# Shaping a minibinder for CTD kinase subunit gamma

The starting design is a helical minibinder of 93 residues, and the model cannot say with confidence how it sits on its target, the CID domain of CTD kinase subunit gamma from Schizosaccharomyces pombe. All structures and binding changes described here are computed predictions, not experimental observations.

Target sequence: DPFEGRMTFLQLLGKLNASQFSQIKPAQFAIKHLDLEEDLYSCIWEELESGSFNTRVNIMYFVDTLCEMCLKNGLTGGYLNMISRDICKLVQNVAPIGAAGAANAPEVRKVLQSLHEKKVIDDNQYKDAMATVEAHE

Starting binder sequence: MKKFSELSDDEKLDVLIIIASVLEEIAEEDGLEKEVEAVYSGEDADAISDSLVEKILERVENDPDFADKLKLFVDEKAEANPGFEKTFKIFLQ

The predicted pose of the binder on its target:
Amino acid sequence: DPFEGRMTFLQLLGKLNASQFSQIKPAQFAIKHLDLEEDLYSCIWEELESGSFNTRVNIMYFVDTLCEMCLKNGLTGGYLNMISRDICKLVQNVAPIGAAGAANAPEVRKVLQSLHEKKVIDDNQYKDAMATVEAHE
Amino acid sequence: MKKFSELSDDEKLDVLIIIASVLEEIAEEDGLEKEVEAVYSGEDADAISDSLVEKILERVENDPDFADKLKLFVDEKAEANPGFEKTFKIFLQ
């Protein structure tokens, strides 16, 4: 049931904090429900766009873990494609121009480096996303 | 033996996946709820992870059905995730 899937996922995302453990259950849920990939990805954006800047950086940490868990499970499309496609938009939302967004910039750079090392984003995507962080500082 | 805090980032992720999966599969049977809540609260997650591992190992020694379930779970995850078995063995050494 897509409606129940979205509600459950939004509740899990709402419990995210800086601890990596908080990222495991929502990532497992997303991977378990591949038939809902687009719905659950839209939930990530919903929480990101409505959240505080602290919530947004916690979502960015979650994205990093989700990508790593997808790779560990041999899932090379779906979430990985959507995240890499939207990486500059993610950066713009988590670390936008302004004092609050600037506070998130160091953490966004760490996640971008991690995603690049995992090969989730290629050299050009990495360079564009890093330039986006610098443009908004 | 290695502590959770001494593991690499990749090894830490594998351990956290094991703990989360064990708790989902087995925690319906009491005994770990407070430790789980402490990790979710963002307290000293490394020390709490060590305690959870210790309790899981104790249960394995004392409960053959639990030991069989854990072994089956580890075997299943290792099939999907080749690095998982290596990390699991290092963590339990």

Each candidate makes a few swaps in the parent, meaning the best design so far, and is compared with it. Swaps always refer to binder residues.

## Helix 1 and the surrounding scaffold

What happens when neighbours in helix 1 change through L16I and I17P? Predicted binding is reduced. Neither design has a reliable placement, so contacts cannot explain why. Proline lacks the backbone hydrogen that a helix needs for bonding, which makes I17P a plausible cause.

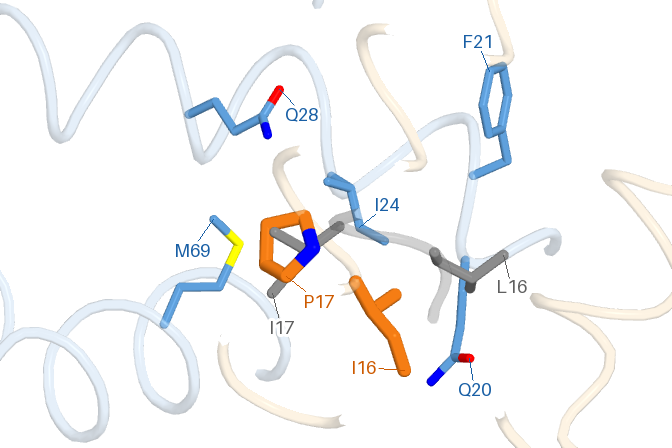
L16I and I17P, with old side chains in gray, new ones in orange, and target Q20, F21, I24, Q28 and M69 in blue. Only one of the repeated predictions is pictured each time, with dashes for its possible hydrogen bonds; some don't hold up in repeat predictions, and the text doesn't count them.

How does the binder fare with I17G and I19M in helix 1, plus Y40E in helix 2? This candidate also has reduced predicted binding, and its position remains uncertain. Glycine removes a hydrophobic side chain and tends to loosen helices, though the other swaps may contribute.

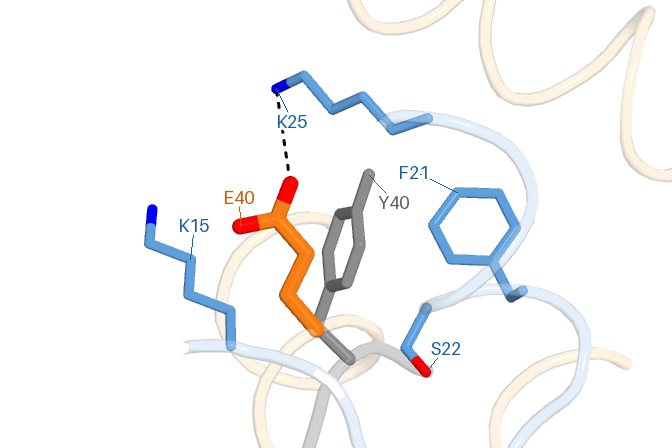
Y40E with target K15, F21, S22 and K25.

What about A20F in helix 1 with E79S in helix 4? The pair reduces predicted binding. A methyl group gives way to a bulky ring and a negative charge disappears, but without a dependable pose neither can be tied to the loss.

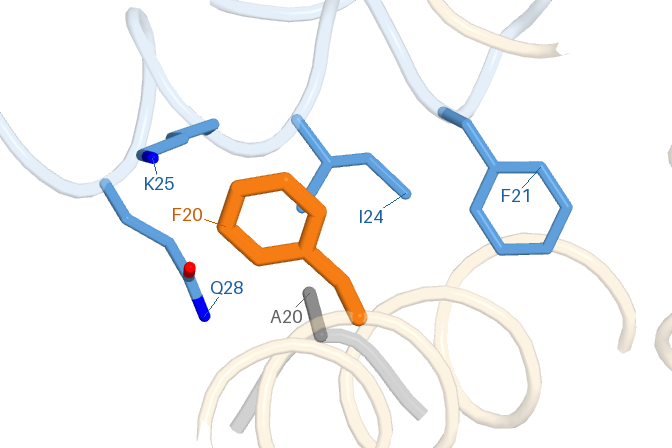
A20F with target F21, I24, K25 and Q28.

What comes of I56L and V60A in helix 3, together with T87V in helix 5? Predicted binding is essentially unchanged. These modest changes in size and polarity leave the docking unresolved, and the starting design remains the parent.

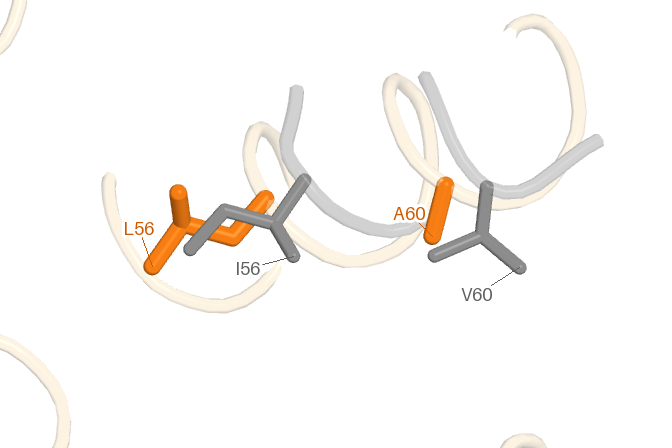
I56L and V60A, with the old binder laid onto the new pose and no target residue near enough to draw.

## Helix 2 and the loop at position 81

How does Y40E behave alongside the loop swap N81Q? Predicted binding stays about the same, so neither is kept. The model now places the binder, but E40 only grazes target N17, and Q81 only brushes target K72.

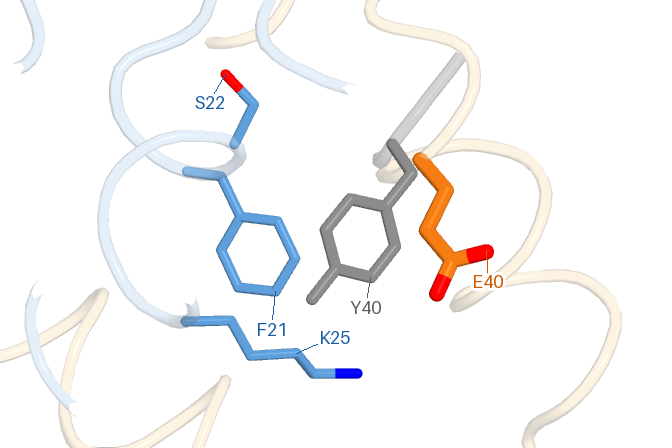
Y40E with target F21, S22 and K25.

And if N81Q is paired with V39W in helix 2? Predicted binding is slightly improved. Where the parent has no settled contacts, W39 rests against target F21 and Q81 lies against target K72. A large aromatic side chain plausibly covers the phenylalanine ring better than valine can, although neither swap is tested alone. This candidate becomes the parent.

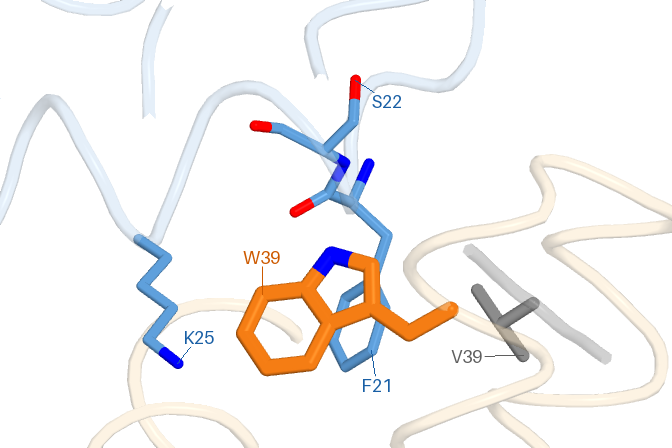
V39W with target F21, S22 and K25.

What follows from D14E in helix 1 combined with W39I? Predicted binding is reduced. In the parent, D14 forms a salt bridge with target K72 and W39 meets target F21, whereas the candidate has no trustworthy placement. Isoleucine, branched near the backbone like valine, may fit F21 poorly, or the longer glutamate may misalign the salt bridge.

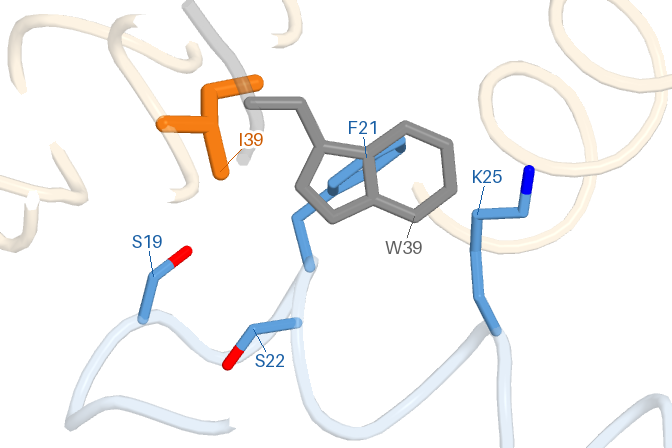
W39I with target S19, F21, S22 and K25.

## Helices 1 and 2 and the target's lysines

What do the conservative helix 1 swaps L16I and E24D do? They leave predicted binding roughly unchanged. L16 touches target Q20, F21 and I24, and I16 retains F21 and I24. The salt bridge from binder position 24 moves from target K25 to K32. The binder also sits differently, so these shifts may reflect more than side-chain shape. The parent stays.

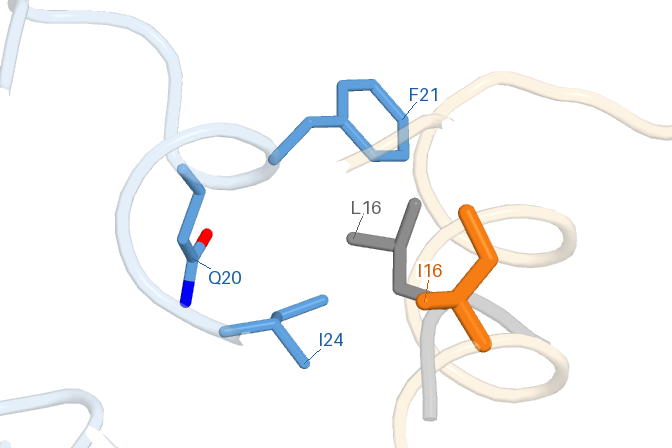
L16I with target Q20, F21 and I24.

Where does Y40Q lead when joined by A80K in helix 4? There is no appreciable change in predicted binding, and neither swap is kept. The parent's Y40 leans on target K25, while A80 only skims target K72. The candidate's placement is uncertain, so contacts do not account for the even result.

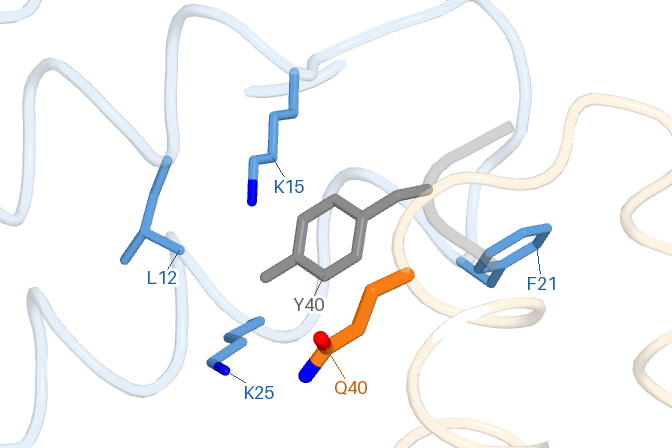
Y40Q with target L12, K15, F21 and K25.

How do A45V in helix 3 and Q81Y in the loop fare? Together they reduce predicted binding. In the parent, A45 has no lasting target contact and Q81 lies against target K72. The candidate cannot be placed reliably. A bulky ring may suit the loop less well than a flexible amide, but that is an inference.

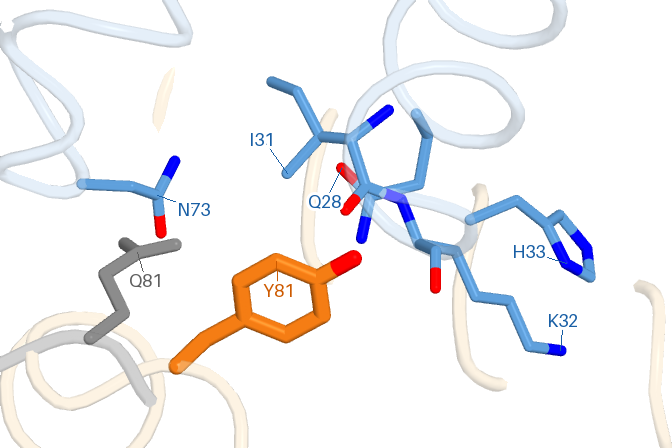
Q81Y, with the old binder laid onto the new pose, and target Q28, I31, K32, H33 and N73.

What is the effect of S21E in helix 1 with W39L? Predicted binding is improved, and both swaps carry forward. Binder E21 keeps the hydrogen bond that serine makes to target Q28 and adds a salt bridge to target K32. L39 maintains the contact with target F21, and both L39 and binder Y40 gain backbone hydrogen bonds to target S19. Leucine may cover F21 while letting helix 2 settle closer than tryptophan allows, though the new charge pair could matter as much.

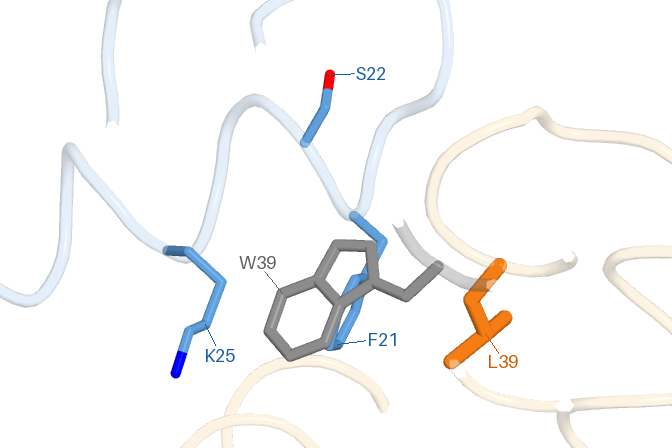
W39L with target F21, S22 and K25.

## Around target N17, S19 and K72

What happens with D10Y in helix 1, Y40N and Q81E together? Predicted binding is reduced. The parent's D10 forms a salt bridge with target K72 but sits near the like-charged target E68. Y10 instead rests against K72 and makes a backbone hydrogen bond to it, while E81 adds a salt bridge to the loop's existing K72 contact.

In helix 2, Y40 has backbone hydrogen bonds to target N17 and S19 and touches target F21 and S22, of which N40 keeps only N17 and F21. Binder I17 moves from target M69 to I24, and binder L13 loses I24. These losses may outweigh the gains, but no single swap can be blamed.

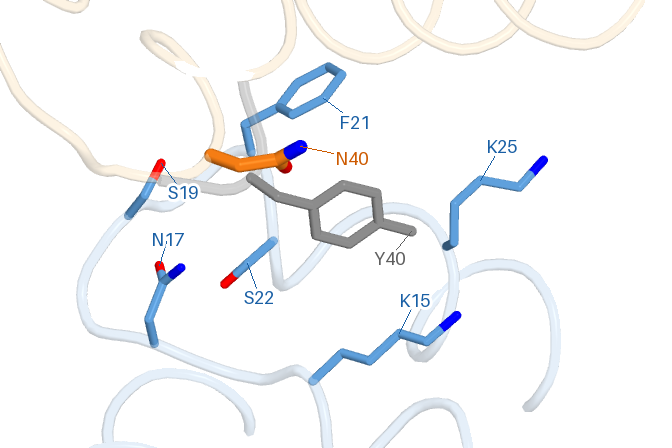
Y40N with target K15, N17, S19, F21, S22 and K25.

How about I17Y, Y40A and Q81N? Predicted binding is about unchanged, and the parent stays. Y17 preserves the contact with target M69, reaches target Q28 and N73, and hydrogen bonds to N73. A40 keeps the backbone bonds to target N17 and S19 but gives up F21 and S22, while N81 still meets target K72.

Elsewhere, binder L16 gains target F21, binder E24 forms a salt bridge with target K32, and binder K77 meets target N73, while binder L13 loses target M69. Gains and losses may cancel, so new contacts alone do not guarantee better predicted binding.

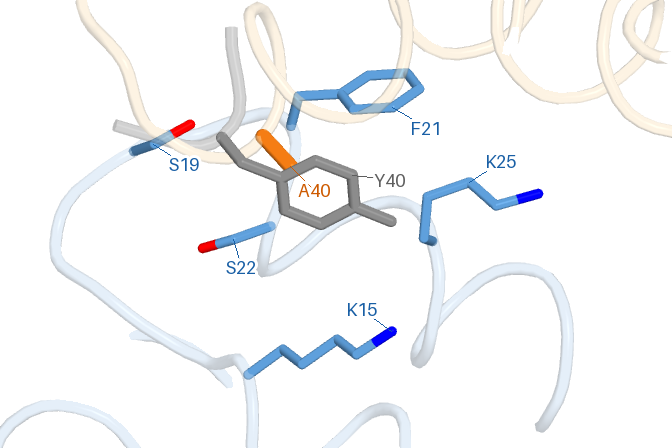
Y40A with target K15, S19, F21, S22 and K25.

What results from combining D10S, Y40Q and A45V? Predicted binding is greatly improved, and all three swaps are kept. S10 replaces the salt bridge to target K72 with hydrogen bonding, including through the backbone, and removes the negative charge near target E68. Q40 retains the backbone bond to target N17 and the contact with S22, but lets go of S19 and F21. Like alanine before it, V45 makes no steady target contact. Binder L13 gains target Q20, and binder I17 takes over target I24 from binder L16.

Relief of repulsion is a plausible reason, yet D10Y also removes that charge in a candidate with reduced predicted binding. Serine's small size and hydrogen bonding may therefore matter, as may its companions. Y40Q and A45V each appear earlier without a gain, but with other partners, so the credit belongs to the combination.

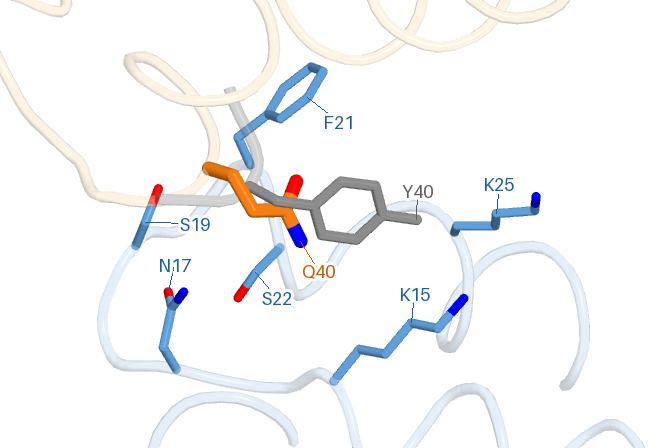
Y40Q with target K15, N17, S19, F21, S22 and K25.

## The whole interface

This last candidate is the best overall, differing from the start by D10S, S21E, V39L, Y40Q, A45V and N81Q. Its predicted binding is greatly improved over the starting design, and the model is moderately confident of its interface.

Final binder sequence: MKKFSELSDSEKLDVLIIIAEVLEEIAEEDGLEKEVEALQSGEDVDAISDSLVEKILERVENDPDFADKLKLFVDEKAEAQPGFEKTFKIFLQ

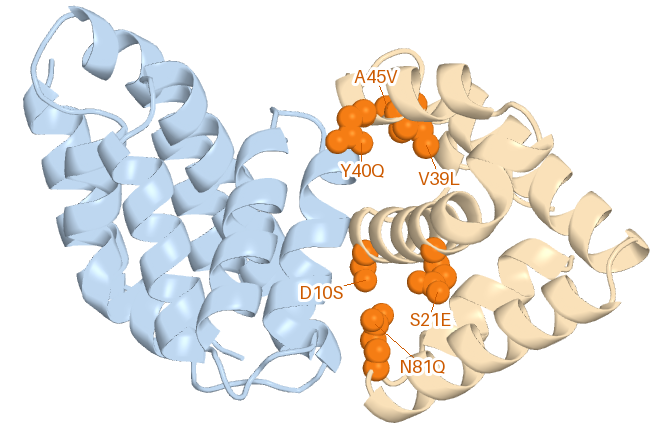
The whole final complex, with the target in pale blue, the binder in pale orange, and side chains that differ from the start as orange spheres.

The predictions favor a hydrophobic face on binder helix 1. L13 nestles among target Q20, I24, E68, M69 and K72, and I17 meets target I24. Binder L16, I19 and the small A20 gather around target F21, joined by L39 from helix 2. Leucine and tryptophan at position 39 both appear in improved candidates, with leucine in the best. Backbone hydrogen bonds from binder L39 and Q40 reach target S19 and N17, respectively, and position 40 does not appear to need a ring.

Around this patch, the predictions favor polar partners for the target's lysines. Target K72 receives hydrogen bonds from the small, neutral S10, a salt bridge from D14 and contact from Q81, while binder E24 pairs with target K25. Binder E21 reaches target K32 when introduced, but is not among the final contacts, so its role is less certain.

The predictions argue against proline or glycine at binder position 17, aromatic bulk at 10, 20 or 81, isoleucine at 39, and possibly an acid beside target E68. Each of these cautions rests on swaps made in combination and is therefore tentative.